# Substitutions in a nanobody against glyceraldehyde-3-phosphate dehydrogenase

The target was glyceraldehyde-3-phosphate dehydrogenase from Euryarchaeota.

Target sequence: MLSVGVNGYGTIGKRVADAVVAQPDMELVGVAKTRPNYEAERAVKNGYPLYAAIEERAEKFDAAGIELAGLVEELVDEADVMVDATPSGIGAENKSLYDEYDTPALYQGGEDADLVDTSFNAVSYTHL

Starting nanobody, numbered sequentially: EVQLVESGGGLVQAGGSLRLSCVASGITVSIQILAWYRQPPGNERDWVATIFPGRISYADSVKGRFTVSRDNAKNTLYLQMNSLEPEDTATYYCWDLLLMIWGQGTLVTVSS

The predicted pose of the binder on its target:
């Protein structure tokens, strides 16, 4: 059983988290968000453990009534692998976090953004 | 452009072996989560195996008979299939989790 954490829960992060949950050999540890917005509420509504990516903003999640499972460092420490679905330009800071915990990571936003855009034209029997 | 291209399918007698290849372009197989799926005629796609950095997992139905490996120099994922049975007849697909893309598939037919 491979435990997977997802950093970011926009369109890409949601698709990855849903795909992980659908895999019989994987378990979703949780997802991380920087802000208590509708995307964060959607993650909790879907039953996904939610982690605050910025410790100083954790109280804002509580004020918004959004339950947190912890901070992103706890997610990274628990996961066997991280999928980074954060916007381009944030991945360098997130890479430092993943390296601190010796957690391998895959990136959609930083290293392969152009390739990801091209691949979204590929046909699949699942949703694009 | 990212592409996954499967090859190596064909007709084989029960008890035989085949090795499937998935050649990737536009991604690096050594740092991706990749999987093999198969679609038996008239059925849904079934999970076969997944390769992660440092780990491989198999469906119970193929464990001990199928082996996944990769050749990083050729950017290729392999599926070695041994002790093939008629129920292994399917189109085999390579899949990338992160990009959610599929290859076109390669047909394996196992005759009794």
């Amino acid at each position: 059983m491979l435990s997977v954490g997802v950093n970011g829960y926009g369109t890409i992060g949601k698709r990855v988290a849903d795909a992980v949950v659908a895999q019989p050999d994987m378990e979703l540890v949780g997802v991380a968000k920087t802000r208590p917005n509708y995307e964060a509420e959607r993650a909790v509504k879907n039953g996904y453990p939610l982690y605050a990516a910025i410790e100083e903003r954790a109280e804002k999640f509580d004020a918004a009534g959004i339950e947190l499972a912890g901070l992103v460092e706890e997610l990274v420490d628990e996961a066997d692998v991280m999928v980074d679905a954060t916007p381009s330009g944030i991945g360098a800071e997130n890479k430092s976090l993943y390296d601190e915990y010796d957690t391998p990571a895959l990136y959609q936003g930083g290293e392969d953004a152009d390739l990801v855009d091209t691949s979204f034209n590929a046909v699949s029997y699942t949703h694009l | 452009e990212v592409q996954l291209v499967e090859s190596g399918g064909g007709l084989v007698q029960a008890g035989g072996s085949l090795r499937l290849s998935c050649v990737a372009s536009g991604i690096t197989v050594s740092i991706q989560i990749l999987a093999w799926y198969r679609q038996p005629p008239g059925n849904e796609r079934d999970w076969v195996a997944t390769i992660f950095p440092g780990r491989i997992s198999y469906a119970d139905s193929v464990k001990g008979r199928f082996t996944v490996s990769r050749d990083n120099a050729k950017n290729t994922l392999y599926l070695q299939m041994n002790s093939l049975e008629p129920e292994d007849t399917a189109t085999y697909y390579c899949w990338d989790l992160l990009l959610m893309i599929w290859g076109q598939g390669t047909l394996v037919t196992v005759s009794s």

All structures and binding outcomes here were predicted by computation, and none came from an assay.

## Step 1: L97Q

After L97Q, the binder showed a predicted loss in affinity relative to the working design, at this point the starting nanobody. In CDR3, L97 had rested against target A19 and M26, whereas the glutamine variant could not be placed with confidence. A polar amide probably suited these nonpolar neighbors poorly.

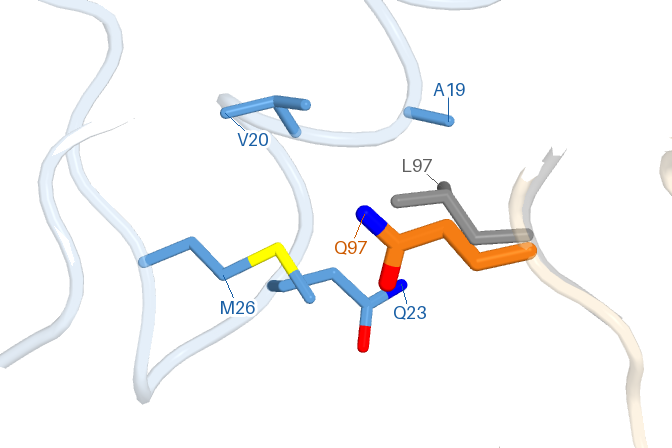
Close-up of L97Q near target A19, V20, Q23 and M26, with the old side chain gray, the new one orange and target residues blue. In every panel, a dashed line is a polar contact in that particular model; only those that persist from model to model count as bonds in the text.

## Step 2: R55L

Computationally, the binder carrying R55L bound less favorably than the working design. R55, in CDR2, had lain against target L2 and formed a salt bridge with target D80. The variant had no reliable pose, suggesting that a short aliphatic side chain could not replace arginine's combination of reach and charge.

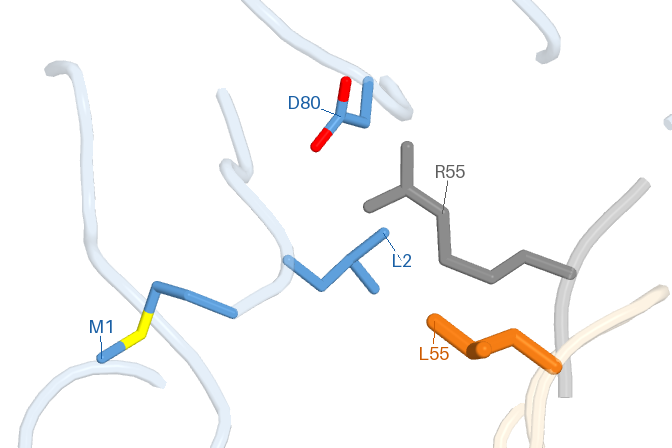
R55L with target M1, L2 and D80.

## Step 3: L98F

For this binder, L98F was predicted to be binding-neutral and was not kept. L98, in CDR3, had contacted target Q108. In a shifted pose, phenylalanine met that residue and also target V16, V83 and Y107. There seemed to be room for a ring, but wider contact brought no clear gain.

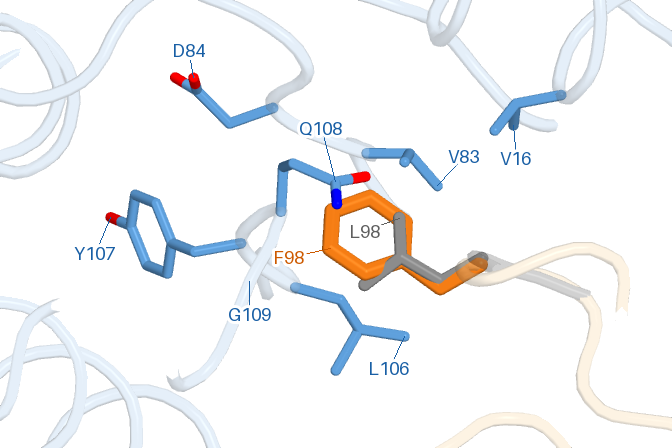
L98F with target V16, V83, Y107 and Q108.

## Step 4: L98N

The L98N mutation compromised predicted affinity for the target. Leucine had leaned on target Q108, but the asparagine variant's placement was uncertain. Since phenylalanine had been tolerated, the position appeared to need hydrophobic bulk more than one exact shape.

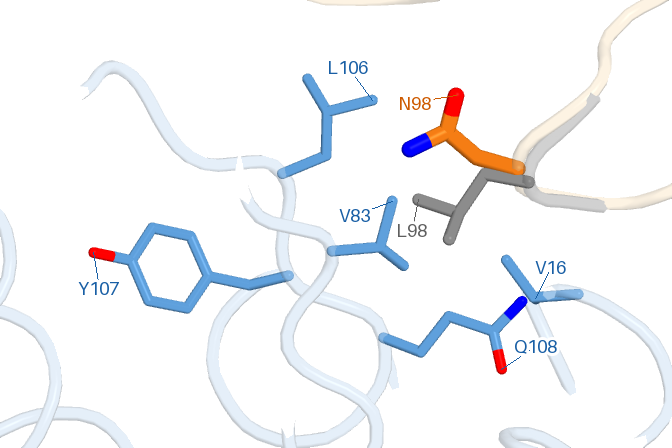
L98N with target V83, L106, Y107 and Q108.

## Step 5: P53R

As a variant of the working design, P53R was a far stronger binder in the predictions, and it became the new working design. P53, in CDR2, had made no consistent contact with the target, and arginine only grazed target P104 in a shifted pose. So little contact did not explain the gain. Removing proline's backbone constraint may have contributed by letting the loop settle differently.

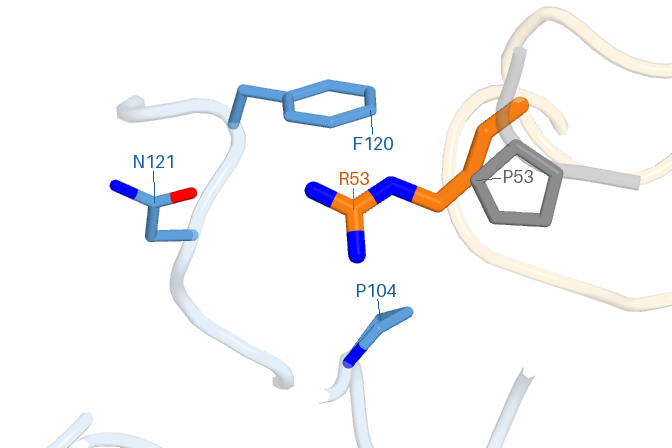
P53R with target P104, F120 and N121.

## Step 6: S57A

With S57A, the binder likely ranked alongside the working design in predicted affinity, and serine stayed. The hydroxyl of S57, in CDR2, had hydrogen-bonded to target D25, which alanine merely brushed after the pose moved. That bond therefore looked dispensable.

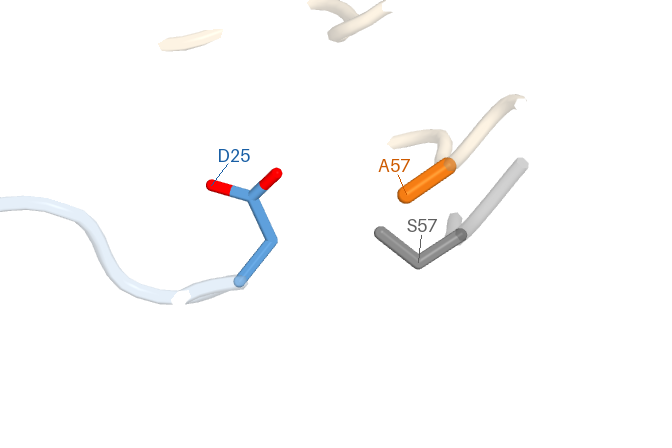
S57A with target D25.

## Step 7: L97H

After L97H, the binder showed a large loss in computed affinity relative to the working design. Leucine had sat against target V20 and M26. Histidine kept M26, met target Q23 and hydrogen-bonded to target D25, but left V20.

The pose changed too. Binder I33 and T50 gained packing, while binder Y37 and S57 lost their hydrogen bonds to target Q23 and D25, and binder R55 left target L2. A polar ring at this hydrophobic site apparently disturbed more than its new bond repaid.

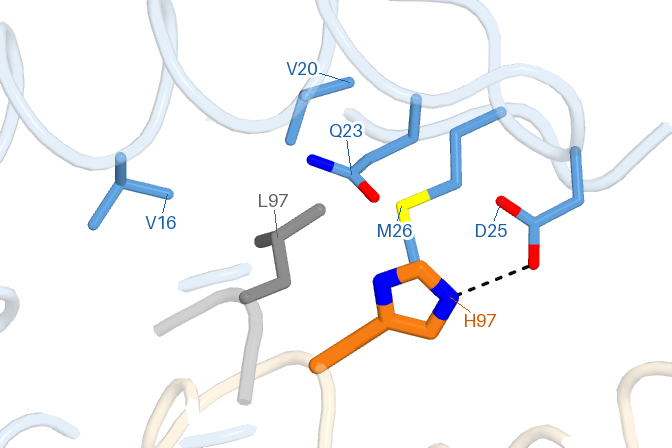
L97H with target V20, Q23, D25 and M26.

## Step 8: F52S

Computationally, the binder carrying F52S bound far less favorably than the working design. The ring of F52, in CDR2, had covered target L2, V81 and P104, whereas serine hardly reached L2. In the altered pose, binder R53 gained a hydrogen bond to the backbone of target A105, but this apparently could not offset the loss of a large hydrophobic anchor.

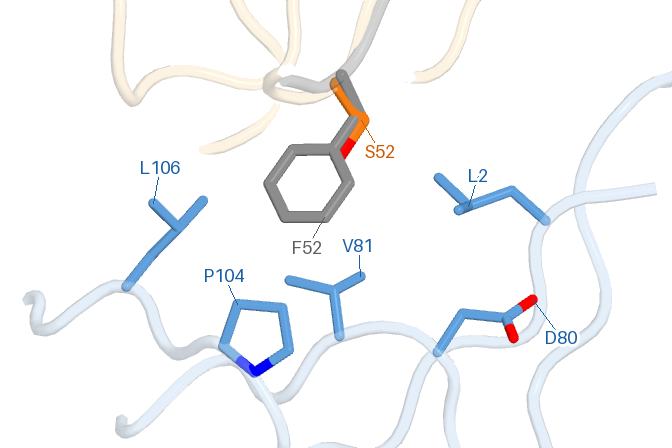
F52S with target L2, V81 and P104.

## Step 9: I31H

For this binder, I31H made no clear difference to predicted binding and was set aside. Although the pose shifted, both isoleucine and histidine at this CDR1 position only skimmed target L106. Such a peripheral residue probably had little to lose from a change in chemistry.

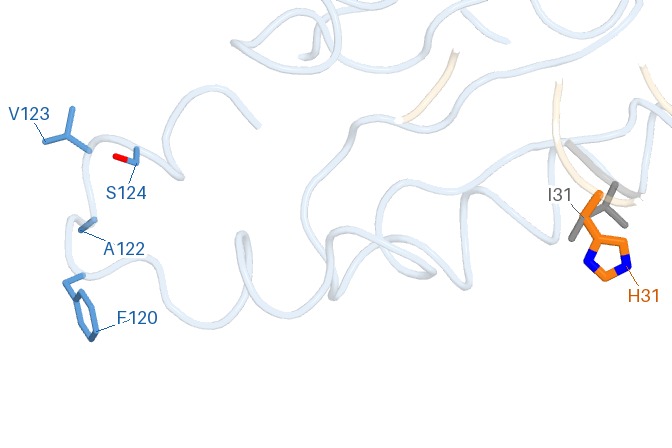
I31H with target F120, A122, V123 and S124.

## Step 10: W95L

The W95L mutation severely compromised predicted affinity. W95, in CDR3, had lain across target A19 and Q23, while leucine made no lasting target contact. As the binder repositioned, its I33, L97 and L98 found new contacts, but its M100 lost target R15. Hydrophobicity alone seemed insufficient without the breadth and reach of the indole ring.

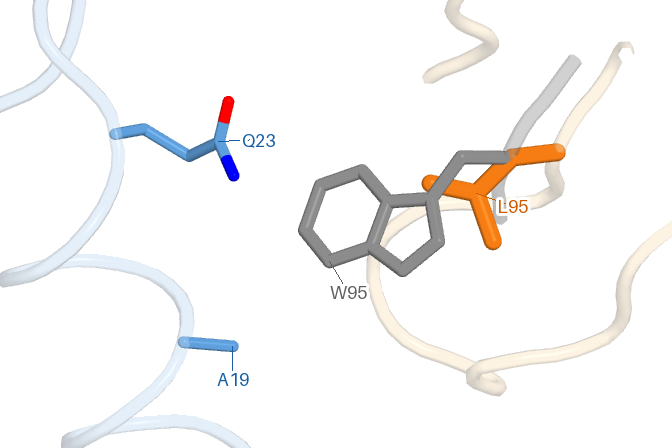
W95L with target A19 and Q23.

## Step 11: R55E

As a variant of the working design, R55E was a weaker predicted binder. Arginine had hydrogen-bonded to the backbone of target M1, rested on target L2 and D80, and paired with the charge of D80. Glutamate sustained none of these contacts, plausibly because it was shorter and was repelled by the aspartate.

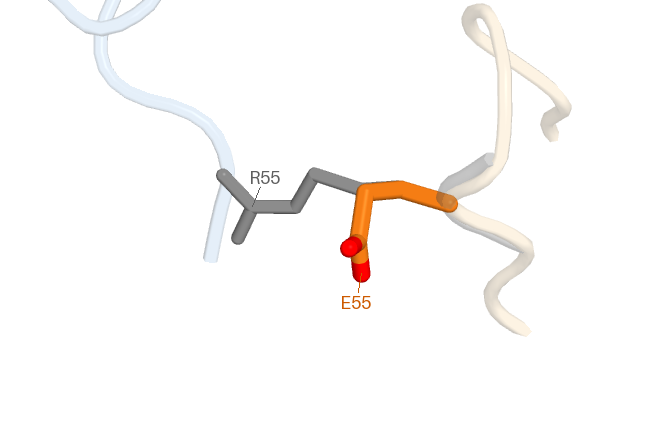
Close-up of R55E, with no target residue near enough to be drawn.

## Step 12: L97A

With L97A, the binder likely ranked far below the working design in predicted affinity. Leucine's contacts with target V20 and M26 gave way to a complex with no dependable pose. Alanine is nonpolar but probably too small to fill the site, so size seemed to matter here as well as polarity.

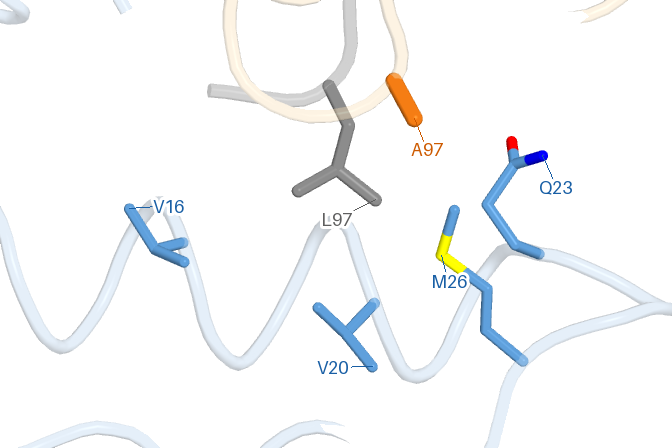
L97A with target V16, V20, Q23 and M26.

## Step 13: M100L

After M100L, the binder showed a gain in predicted affinity, and the substitution joined P53R in the working design. M100, in CDR3, had contacted target R15 and A19, while leucine retained only R15 in a shifted pose. The contacts did not account for the improvement, although a less flexible side chain may cost less to immobilize on binding.

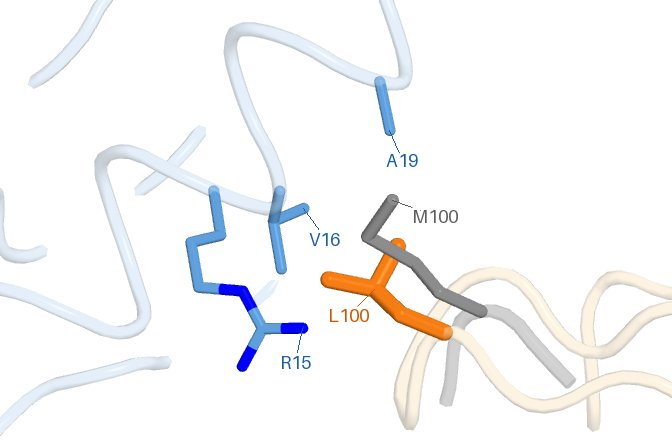
M100L with target R15, V16 and A19.

## Step 14: R55Y

Computationally, the binder carrying R55Y bound more favorably than the working design, and tyrosine was carried forward. Arginine had contacted target L2 and formed the salt bridge with target D80. Tyrosine gave up that bridge, lay against target M1 and L2, and hydrogen-bonded to target D25, including its backbone. The pose moved, and binder S57 lost its own bond to D25.

Positive charge was thus not required. A flat ring may have covered the target's nonpolar N-terminal residues better than arginine, leucine or glutamate could.

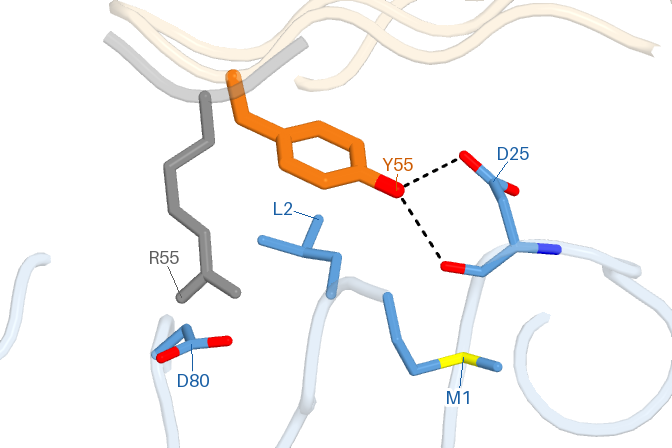
R55Y with target M1, L2, D25 and D80.

## Step 15: L97I

For this binder, L97I hindered predicted binding. Isoleucine retained leucine's contacts with target A19, V20 and M26 and added target Q23. With the accompanying shift, binder T50 gained a hydrogen bond to Q23 and binder L98 reached target V83, but binder W95 lost its packing against Q23. Branching closer to the backbone may have spoiled the fit, even with size and hydrophobicity conserved.

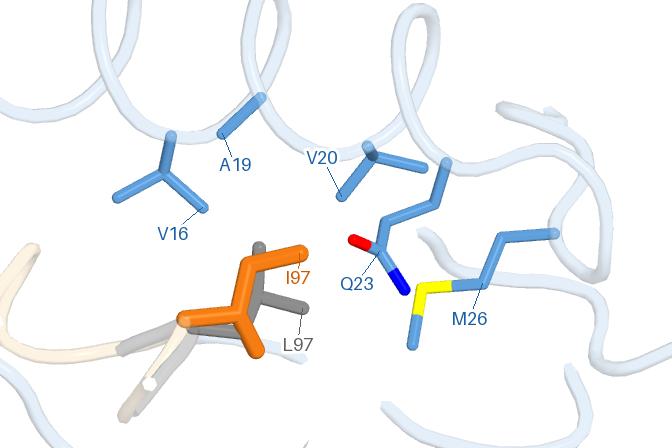
L97I with target A19, V20, Q23 and M26.

## Step 16: Y55F

The Y55F mutation spared predicted affinity, and the working design kept tyrosine. Phenylalanine preserved the packing against target M1 and L2 but could not hydrogen-bond to target D25. In the adjusted pose, binder S57 resumed bonding to that aspartate. The ring therefore seemed more important than the hydroxyl, whose role serine may have partly taken over.

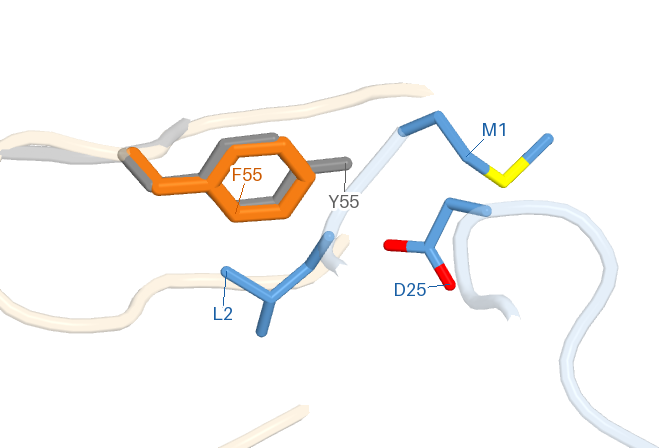
Y55F with target M1, L2 and D25.

## Step 17: R53L

As a variant of the working design, R53L was computed to be a weaker binder. Leucine settled against target P104, which arginine had scarcely touched, so the contacts did not explain the loss. The result suggested that arginine offered something beyond the removal of proline, perhaps its charge or its compatibility with solvent.

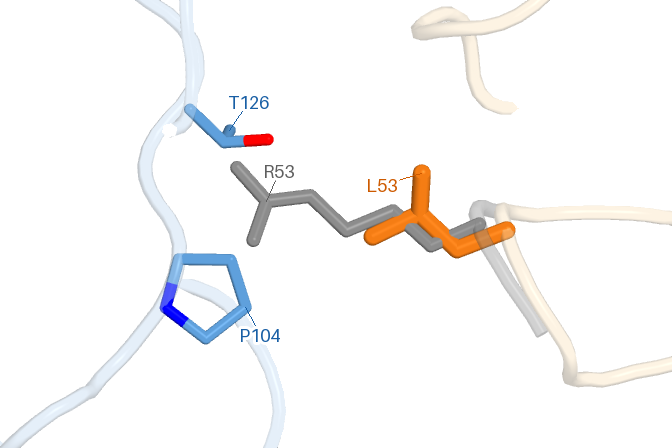
R53L with target P104 and T126.

## Step 18: Y55M

With Y55M, the binder likely ranked below the working design in predicted affinity. Methionine kept target L2 but lost tyrosine's contact with target M1 and its bonding to target D25. Binder I33 and R53 gained packing on target L2 and P104, respectively, and binder S57 exchanged packing for a hydrogen bond to D25. Because phenylalanine had also lacked the hydroxyl without a penalty, the missing ring was the likelier cause.

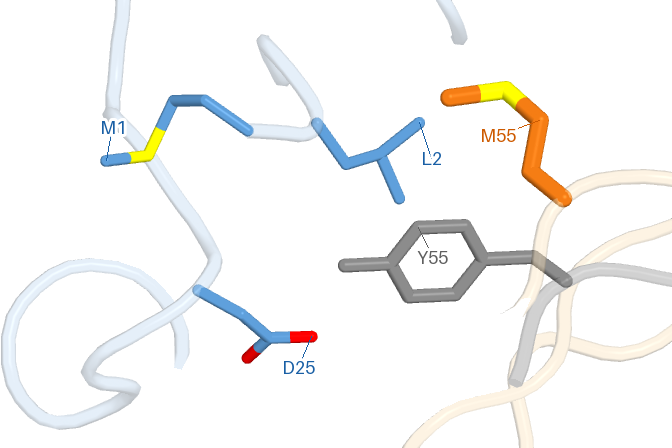
Y55M with target M1, L2 and D25.

## Step 19: S57R

After S57R, the binder showed parity in predicted affinity with the working design, so the substitution was not adopted. Arginine lay against target D25 as serine had, without forming a salt bridge. Binder Y55 gained packing on D25 and a hydrogen bond to the backbone of target L2, to no clear benefit. As with alanine, position 57 seemed permissive.

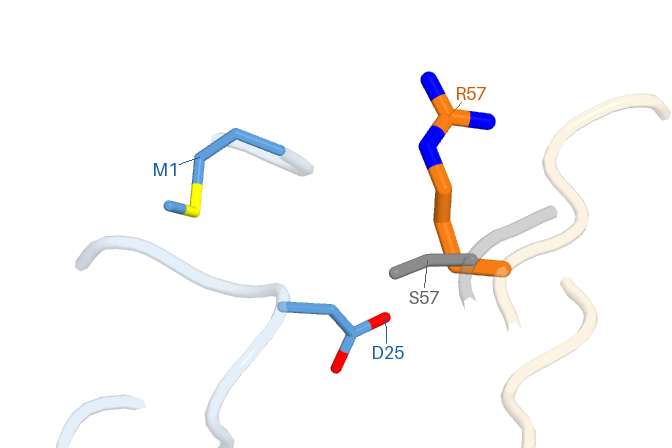
S57R with target M1 and D25.

## The final design and the target's preferences

The best design overall carried P53R/R55Y/M100L. It was predicted to bind far better than the starting nanobody, with a confidently modelled interface.

Final sequence: EVQLVESGGGLVQAGGSLRLSCVASGITVSIQILAWYRQPPGNERDWVATIFRGYISYADSVKGRFTVSRDNAKNTLYLQMNSLEPEDTATYYCWDLLLLIWGQGTLVTVSS

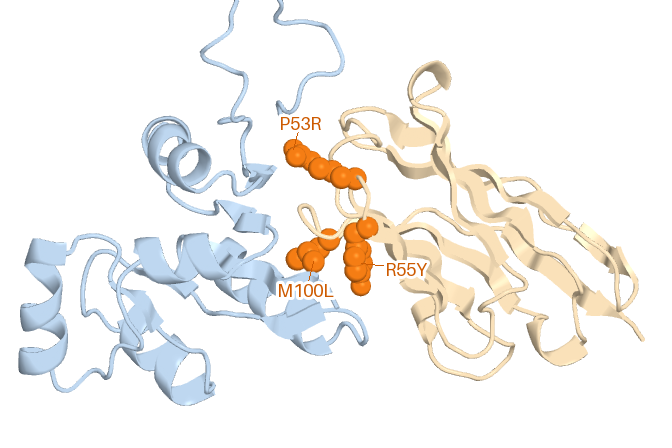
The whole final complex, with the target pale blue, the binder pale orange and the side chains of P53R/R55Y/M100L as orange spheres.

The predictions favored well-fitted hydrophobic side chains in CDR3. Binder position 95 needed the broad ring of tryptophan over target A19 and Q23. Position 97 preferred leucine, against target A19, V20 and M26, to every alternative tried. Position 98 accepted leucine or phenylalanine near target Q108, and position 100 did better with leucine than methionine beside target R15.

In CDR2, the predictions favored aromatic rings: phenylalanine at binder position 52 over target L2, V81 and P104, and tyrosine or phenylalanine at position 55 against target M1 and L2. Arginine was preferred at position 53, for reasons the contacts left open, while position 57 and CDR1 position 31 tolerated the changes tried. Binder Y37, W47 and T50 met the target's Q23–D25 loop but were never varied, so their importance remained untested.

The predictions argued against shrinking the binder's anchors at 52, 95 or 97, placing polar side chains at 97 or 98, and using an acidic or aliphatic residue at 55. Extra contacts or hydrogen bonds alone were no dependable guide, and the modelled target mostly favored side chains of the right size and shape for its nonpolar patches.